User: How can an antibody grip a surface where a helix and a strand mix small nonpolar side chains with long, charged ones that favor water? The target is the bacterial large ribosomal subunit protein uL18.

Target sequence: MARLNKISDRARKVKGTSERPRLAVHKSIRHITAQIVDDEKAVTLAYAVSGKEDKNNVETAKKIGAEIAQKAQAAGIKKVNFDRRRYLYHGKIKALADAARAGGLEF

Starting antibody Fv: VH: QITLKESGPTLVKPTQTLTLTCTVSGFSRNPYLDHWIRQPPGKALEWLGVILLQDYKKYNAAFMSRLTITKDNSKNQVVLTMNNMDPVDTATYYCARAQIPILGLEYWGQGTLVTVSS VL: DIQMTQSPSSLSASVGDRVTITCKASQDIISTLAWYQQKPGKAPKLLIYDANRRYTGVPDRFSGSGYGTDFTFTISSLQPEDIATYFCQQYATAELTFGQGTKLEIK

Co-folded model of the target and the binder:
């Protein structure tokens, strides 16, 4: 059931490697953020953040997903491990992920 | 703090092979992409190729049959080899570095003018 | 590959004038666009990245805007030291392309 799956997911932290870095998403009251992280080297390889004038909505999430995918391509990154954190996979998170896949990221 | 410097011959004859070395000084915490770019006198910049890792290289399709980029990490050097030089290849050659996350080309060498003539 | 078309090819203006240069990409590059200044006999210097962000140490009179395919570079009040060639460059992929350049002269 959903509660057991939720506990299992939260007990496990998504990791990225240099070969397959982590696509991490964050949302706050004001911003949607995506970044690609090499957890082995402790560095951010790419990031995208919503602007001051962007609404915090699904349309902005699509924009950020497309943007992080474009930046990943420029850096030679194709395969990632998606880290949705504690967020459910729908709404803005799904929109971001779908846009990133359409932009060429594999996860 | 990162500096790049191109070195190699300034004059080559047609059909000869050009070899240029880009020596990088300074420390980088982040991954990076090293590019070779040239500029014919009075003309636009022209991208030649890029190297990220020993096994990741890309070349401009117009030059890929005669262009090789290699990397020597022990000497912090990136090497451009261009075969079958022609007078139209006369240009200033630059190496440039983009650090990841990419902000365009943050670091450029001073450039070296290579003249191809008989 | 992605072609960058820049205009005008040359421009003459007075000190204090507002200068605008445009750059058009042959396909959607989102915001992965940089602007450079190149003085005679010198290597290019990065001024603007991600279409609208000033690089470290770049004076406030330099700005950029645009998204997708159409981009604008602006010098709000031209100074004598701004004599140079300016060009755009896309980095949406690792295969870079540059605009033809705009030669800026002062009357």
């Amino acid at each position: 059931m959903a509660r057991l799956n939720k506990i299992s997911d939260r007990a496990r932290k998504v990791k990225g490697t240099s070969e397959r870095p982590r696509l991490a998403v964050h949302k706050s009251i004001r911003h949607i953020t995506a970044q690609i992280v090499d957890d082995e080297k402790a560095v951010t390889l790419a990031y995208a953040v919503s602007g001051k004038e962007d609404k915090n909505n699904v349309e902005t999430a699509k924009k950020i997903g497309a943007e992080i995918a474009q930046k990943a391509q420029a850096a030679g990154i194709k395969k990632v491990n998606f880290d949705r954190r504690r967020y459910l996979y729908h709404g803005k998170i799904k929109a971001l992920a779908d846009a990133a896949r359409a932009g060429g990221l594999e996860f | 703090q990162i500096t790049l410097k191109e070195s190699g011959p300034t004059l080559v004859k047609p059909t000869q092979t050009l070899t240029l070395t880009c020596t990088v000084s300074g420390f980088s915490r982040n991954p990076y992409l090293d590019h070779w770019i040239r500029q014919p006198p009075g003309k636009a910049l022209e991208w030649l190729g890029v190297i990220l890792l020993q096994d990741y290289k890309k070349y401009n399709a117009a030059f890929m049959s005669r262009l090789t980029i290699t990397k020597d990490n022990s000497k912090n050097q990136v090497v451009l080899t261009m075969n079958n030089m022609d007078p139209v290849d006369t240009a200033t050659y630059y190496c440039a570095r983009a650090q990841i996350p990419i902000l365009g080309l943050e670091y450029w060498g001073q450039g070296t003018l290579v003249t191809v003539s008989s | 590959d992605i072609q960058m078309t820049q205009s005008p090819s040359s421009l003459s203006a007075s000190v204090g004038d507002r200068v605008t240069i445009t750059c058009k990409a042959s396909q959607d590059i989102i915001s992965t666009l940089a602007w450079y200044q190149q003085k005679p006999g010198k290597a290019p210097k990065l001024l603007i990245y991600d279409a609208n962000r000033r690089y470290t140490g770049v004076p406030d009179r330099f700005s950029g805007s645009g998204y997708g395919t159409d981009f604008t570079f602006t010098i709000s009040s031209l100074q004598p030291e701004d004599i140079a060639t300016y060009f755009c460059q896309q980095y949406a992929t690792a295969e870079l392309t540059f605009g033809q350049g705009t030669k800026l002269e002062i009357k």

Model: Any binder has to make up for the water it displaces, through shape and chemical complementarity. All structures and binding outcomes here come from computation, not measurement. H: and L: mark the antibody's heavy and light chains, and unprefixed residues belong to the target. Numbering is sequential along each chain, not an antibody scheme. Each mutant is built on, and compared with, the incumbent, the best design so far.

User: What do H:Y56H and H:I100D do together?

Model: The starting design has no reliable pose, so the partners of H:Tyr56 in CDR-H2 and H:Ile100 in CDR-H3 are unknown. Predicted affinity decreases. The mutant cannot be placed reliably either, so contacts offer no explanation.

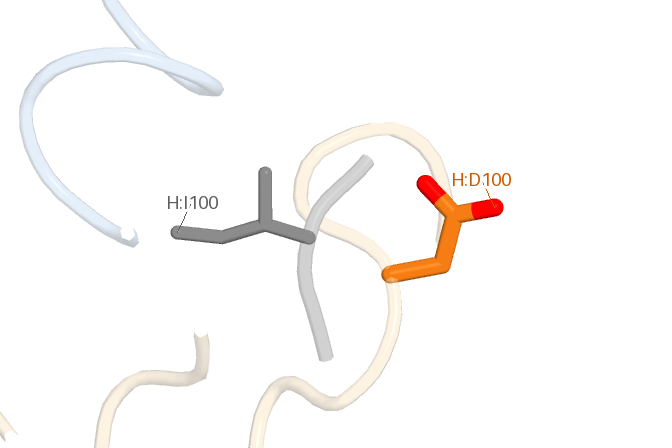
H:I100D is shown with the old side chain gray and the new one orange; target residues, blue in close-ups, are too distant to appear. Only one of the repeated predictions is pictured each time, with dashes for its possible hydrogen bonds; only those that persist from model to model count as bonds in the text.

User: What about H:L52Y with L:A92H?

Model: H:Leu52 in CDR-H2 and L:Ala92 in CDR-L3 likewise have no assignable contacts. The pair is predicted to be deleterious. Both mutations add aromatic rings, but the pose stays uncertain and neither can be singled out.

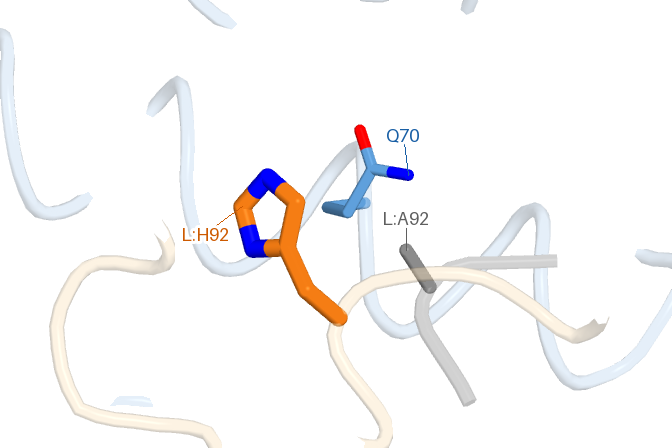
L:A92H is shown with target Gln70.

User: And H:N30M with L:I30D?

Model: These remove an amide from CDR-H1 and put a charge into CDR-L1, replacing residues whose partners are unknown. Predicted affinity is lower, again without a trustworthy pose to explain it. The starting design remains the incumbent.

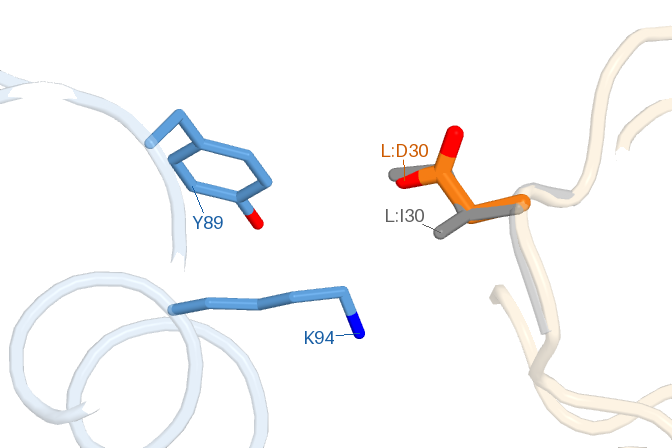
L:I30D is shown with target Tyr89 and Lys94, the old binder overlaid on the new pose.

User: How do L:I30L and L:S31N fare?

Model: L:Ile30 and L:Ser31 are CDR-L1 neighbors, also without defined contacts. Predicted affinity increases greatly, and this mutant becomes the incumbent. It has a credible pose, in which L:Leu30 rests against Ala66, Glu67 and Gln70 on the target helix, while L:Asn31 grazes Glu67 and Lys71. Leucine branches farther from the backbone than isoleucine and may fit the helix better, though either mutation could contribute.

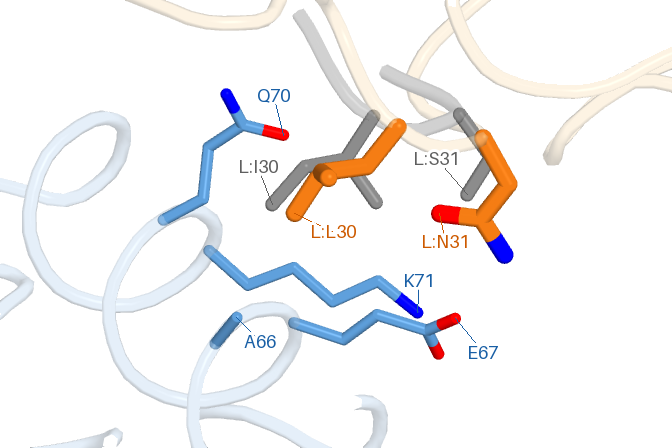
L:I30L and L:S31N are shown with target Ala66, Glu67, Gln70 and Lys71.

User: What happens with H:L33Y and L:D28T?

Model: H:Leu33 in CDR-H1 just reaches Ala74, and L:Asp28 in CDR-L1 brushes Gln70. The modelled interaction gets much weaker, and the pose becomes uncertain. Such light contacts do not readily explain so large a loss.

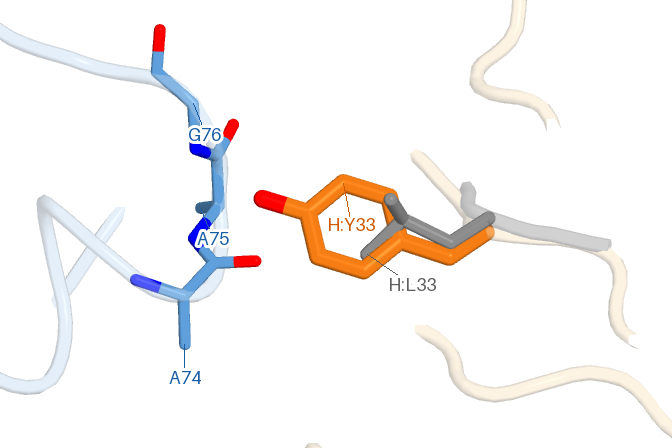
H:L33Y is overlaid on the incumbent's pose, with target Ala74, Ala75 and Gly76.

User: And H:L33Y alone?

Model: Only H:Leu33, with its marginal Ala74 contact, is replaced. Predicted affinity decreases. H:Tyr33 lies against Ala75 and H:Leu103 gains contact with Lys71, but H:Ile102 leaves Ala74, so the ring may be displacing CDR-H3. The steeper fall of the double mutant suggests that L:D28T does additional harm, at least alongside this tyrosine.

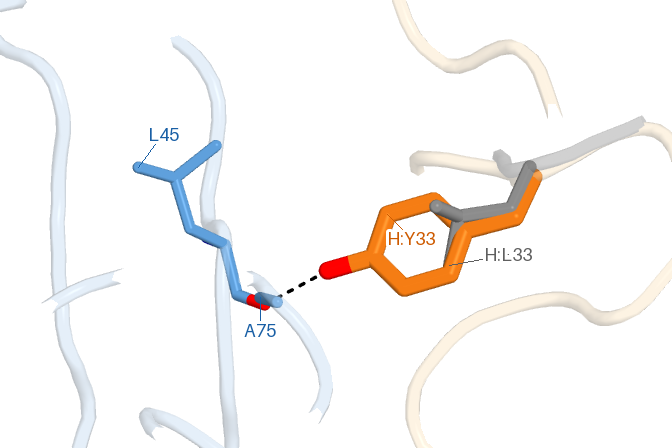
H:L33Y is shown with target Leu45 and Ala75, the old binder overlaid on the new pose.

User: What about H:I100V with L:N31T?

Model: H:Ile100 touches both Leu45 on the strand and Ala75 on the helix, whereas L:Asn31 only skims Glu67 and Lys71. The pair is predicted to be strongly deleterious, and no dependable pose remains. Valine may be too short to span strand and helix, but the threonine could also be responsible.

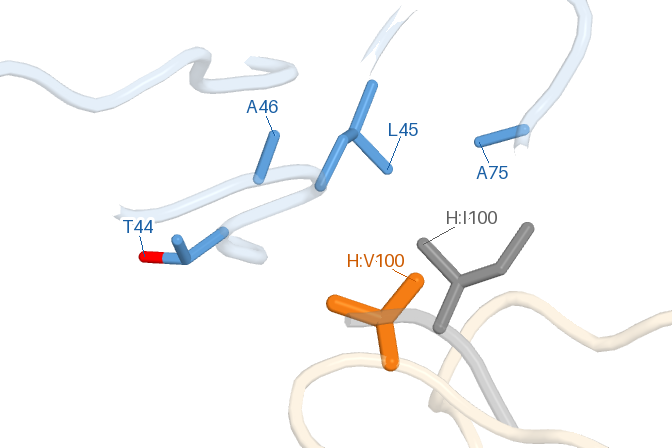
H:I100V is overlaid on the incumbent's pose, with target Thr44, Leu45, Ala46 and Ala75.

User: What does L:L30Q do?

Model: L:Leu30 sits against Ala66, Glu67 and Gln70. With glutamine there, predicted affinity is far lower and the binder's placement is unclear. Leucine probably covers the alanine methyl and the hydrocarbon stems of the two polar residues, a surface that offers an amide little in exchange for its water.

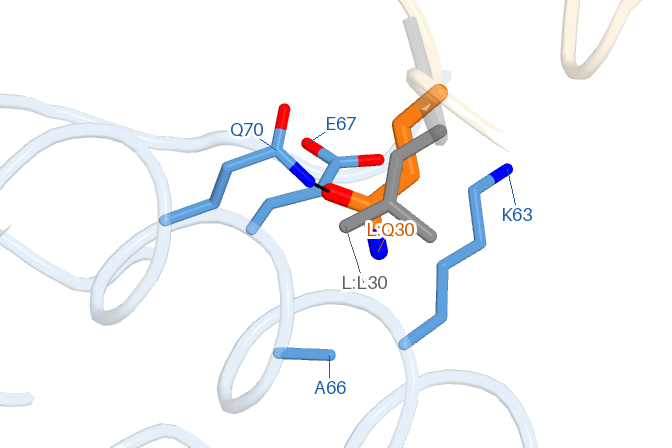
L:L30Q is shown with target Lys63, Ala66, Glu67 and Gln70.

User: And H:P101G?

Model: H:Pro101 in CDR-H3 presses against Thr44 and Leu45 on the strand. The modelled interaction gets far weaker, leaving no reliable pose. Glycine removes the ring's contact surface and frees the backbone, and either change could account for the loss.

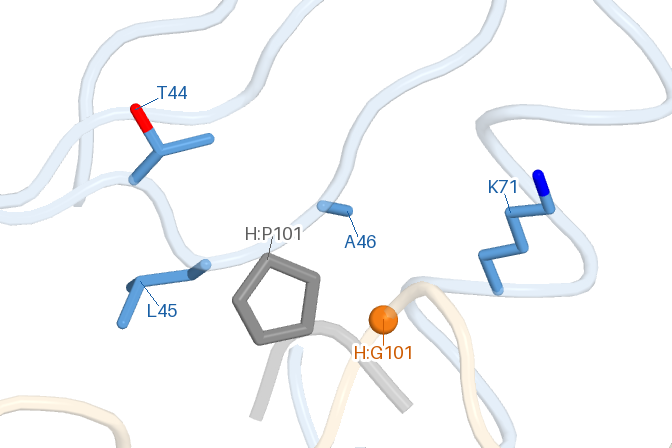
H:P101G is overlaid on the incumbent's pose, with target Thr44, Leu45, Ala46 and Lys71.

User: How about L:L30W with L:Y91N?

Model: L:Leu30 covers Ala66, Glu67 and Gln70, while L:Tyr91 in CDR-L3 hardly reaches Ala74. Predicted affinity decreases sharply, and the new contacts cannot be assigned. Tryptophan may be too bulky for this patch, or losing the tyrosine may unsettle the surrounding loops.

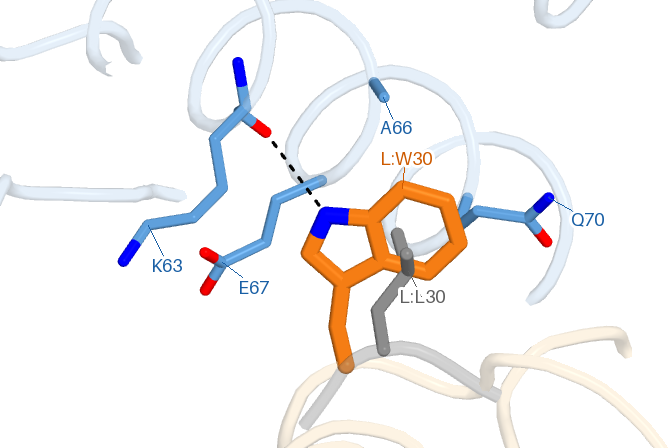
L:L30W is shown with target Lys63, Ala66, Glu67 and Gln70.

User: What happens with H:Y56K?

Model: H:Tyr56 makes no consistent contact with the target. The mutation is predicted to be strongly beneficial and joins L:I30L and L:S31N in the incumbent. H:Lys56 donates a hydrogen bond to the backbone of Gly76, just past the helix. Carbonyls near a helix's C-terminal end often lack partners, so a flexible, positively charged donor plausibly suits this spot.

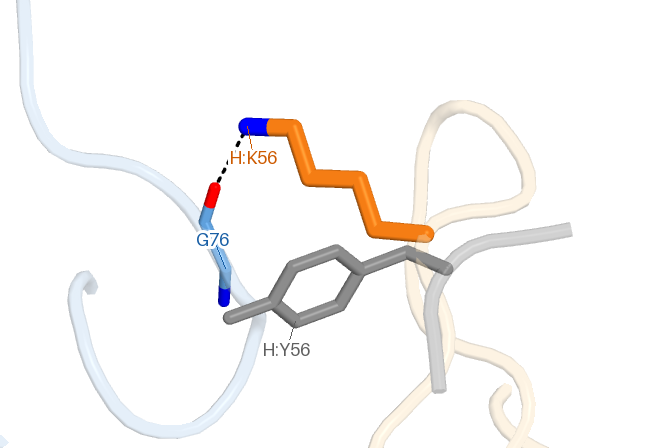
H:Y56K is shown with target Gly76.

User: What about L:D50N?

Model: L:Asp50 in CDR-L2 forms a salt bridge with Lys71. Predicted affinity is much lower, and the pose is no longer dependable. Asparagine is nearly the same size as aspartate but uncharged, which points to the negative charge as the important feature.

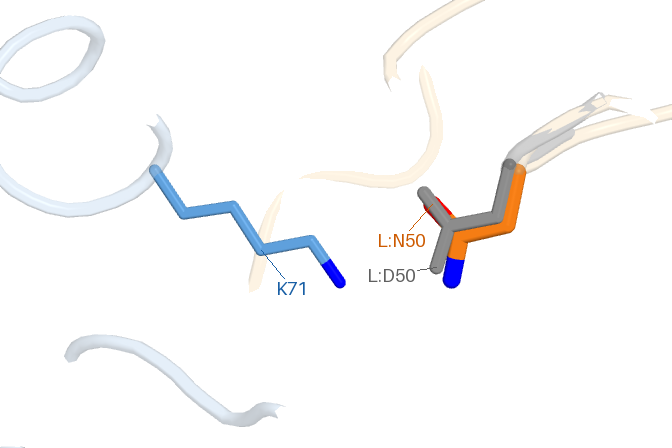
L:D50N is overlaid on the incumbent's pose, with target Lys71.

User: And H:P31F?

Model: H:Pro31 in CDR-H1 rests on Val43. The mutation is predicted to be about neutral, so the incumbent keeps proline. H:Phe31 reaches Asp38, Lys41, Val43 and Leu45, and H:Leu53 picks up Ala75. The extra packing may be offset by the cost of shielding charged groups from water.

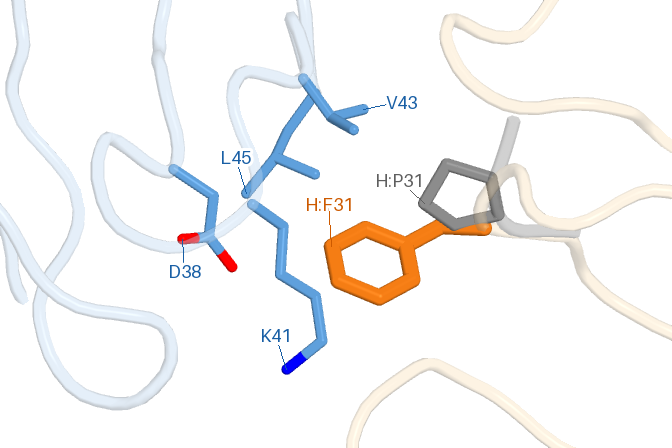
H:P31F is shown with target Asp38, Lys41, Val43 and Leu45.

User: How do L:D50E and L:A92N fare?

Model: L:Asp50 pairs with Lys71, and L:Ala92 lies against Gln70. The modelled interaction gets weaker. L:Glu50 keeps the salt bridge and lies along Lys71, while L:Asn92 only brushes Gln70 and Ala74. Heavy-chain contacts shift too: H:Pro31, H:Leu52 and H:Leu53 gain packing, but H:Pro101 loses Thr44 and H:Ile102 loses Ala74 and Ala75. Either larger side chain might be nudging the binder out of position.

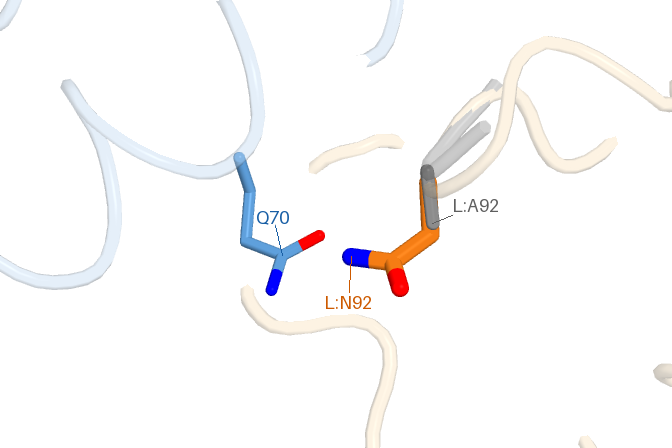
L:A92N is shown with target Gln70.

User: What does H:I100L do?

Model: In the current incumbent, H:Ile100 packs against Leu45 alone. Predicted affinity is far higher, and the mutation is carried forward. H:Leu100 touches both Leu45 and Ala75. H:Pro31 gains Leu45, H:Leu52 gains Gly76 and H:Leu53 gains Ala75, while H:Ile102 gives up Ala74 and Ala75. Those surrounding shifts also occur in the preceding mutant, so the likelier cause is leucine's own fit between strand and helix.

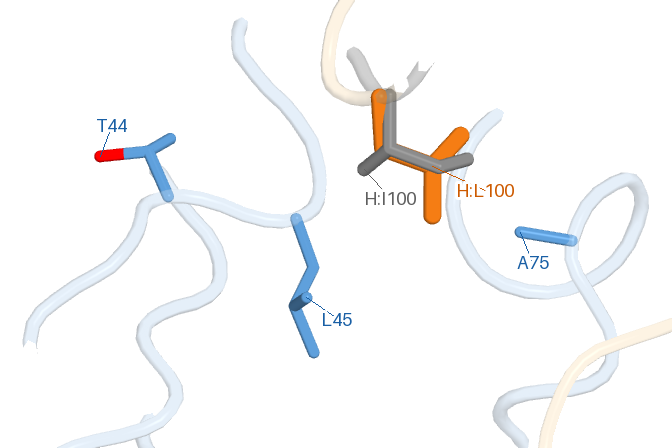
H:I100L is shown with target Thr44, Leu45 and Ala75.

User: And H:P101Y?

Model: H:Pro101 now sits against Thr44 and Ala46. Predicted affinity decreases steeply. H:Tyr101 merely grazes Tyr47, H:Arg29 loses its hydrogen bond to the Ala42 backbone, and H:Leu52 and H:Leu53 come away from Gly76 and Ala75, respectively. With both glycine and tyrosine disfavored, this position seems to need proline's compact, constrained ring.

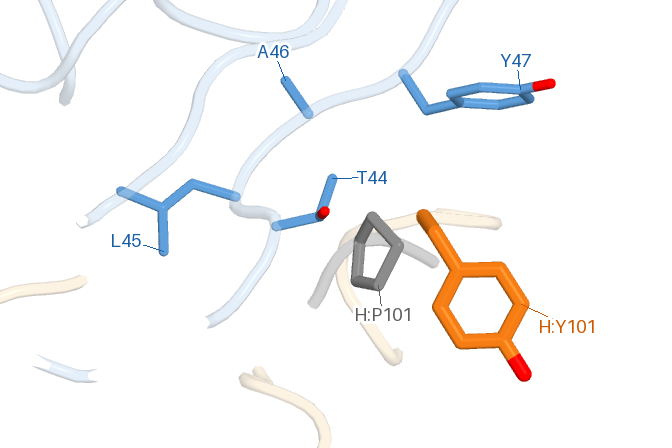
H:P101Y is shown with target Thr44, Leu45, Ala46 and Tyr47.

User: What about H:L52Y with L:A92N?

Model: H:Leu52 covers Ala75 and Gly76, and L:Ala92 touches Gln70. The pair is predicted to be deleterious. Both new residues keep those contacts, L:Asn92 adds a backbone hydrogen bond to Gln70, and H:Arg29 gains Val43. However, L:Thr32 loses its hydrogen bond and packing with Gln70, and H:Lys56 no longer lies against Gly76. The larger residues may crowd useful neighbors, though their separate effects are unknown.

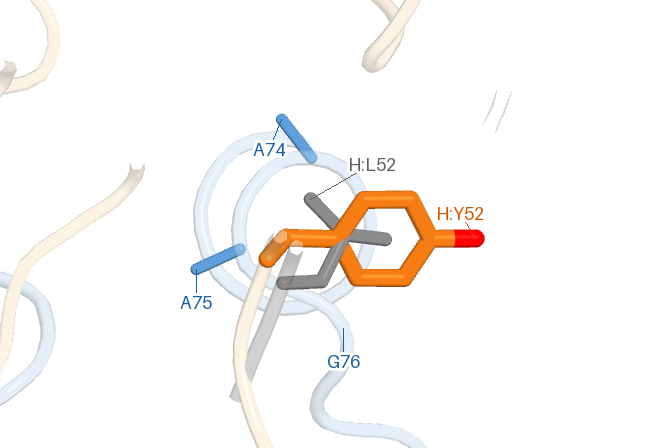
H:L52Y is shown with target Ala74, Ala75 and Gly76.

User: Which design is best overall?

Model: It is the incumbent carrying L:I30L, L:S31N, H:Y56K and H:I100L. Its predicted affinity is far higher than that of the starting design, and its interface is modelled with confidence.

Final sequence: VH: QITLKESGPTLVKPTQTLTLTCTVSGFSRNPYLDHWIRQPPGKALEWLGVILLQDKKKYNAAFMSRLTITKDNSKNQVVLTMNNMDPVDTATYYCARAQLPILGLEYWGQGTLVTVSS VL: DIQMTQSPSSLSASVGDRVTITCKASQDILNTLAWYQQKPGKAPKLLIYDANRRYTGVPDRFSGSGYGTDFTFTISSLQPEDIATYFCQQYATAELTFGQGTKLEIK

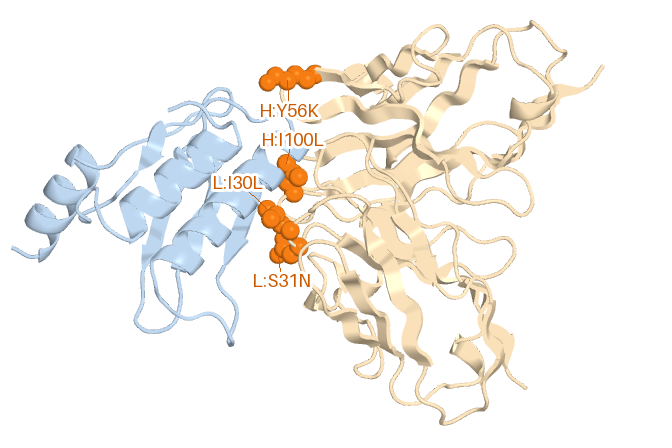
The whole final complex is shown with the target pale blue, the binder pale orange and the side chains that differ from the start as orange spheres.

User: What does this target want from a binder?

Model: The predictions favor medium-sized aliphatic side chains with the appropriate branching. L:Leu30 fits the helix at Ala66, Glu67 and Gln70, H:Leu100 spans Leu45 and Ala75, and H:Pro101 sets a rigid ring against the strand. H:Leu33, H:Leu52 and H:Leu53 complete the nonpolar cover around Ala75.

They also favor two well-placed charges: L:Asp50 opposite Lys71, and H:Lys56 at the Gly76 backbone. The modelled interface includes further hydrogen bonds, from H:Arg29 and H:Gln54 to the target backbone, L:Thr32 to Gln70 and framework L:Tyr67 to Glu67, but no mutant changes those residues.

The predictions argue against a polar replacement for L:Leu30, neutralizing L:Asp50, putting an aromatic ring at H:Leu33, or trading H:Pro101 for something flexible or bulky. H:Pro31 tolerates phenylalanine without benefit, so the predictions favor close fit and matched polar partners over simply touching more of the target.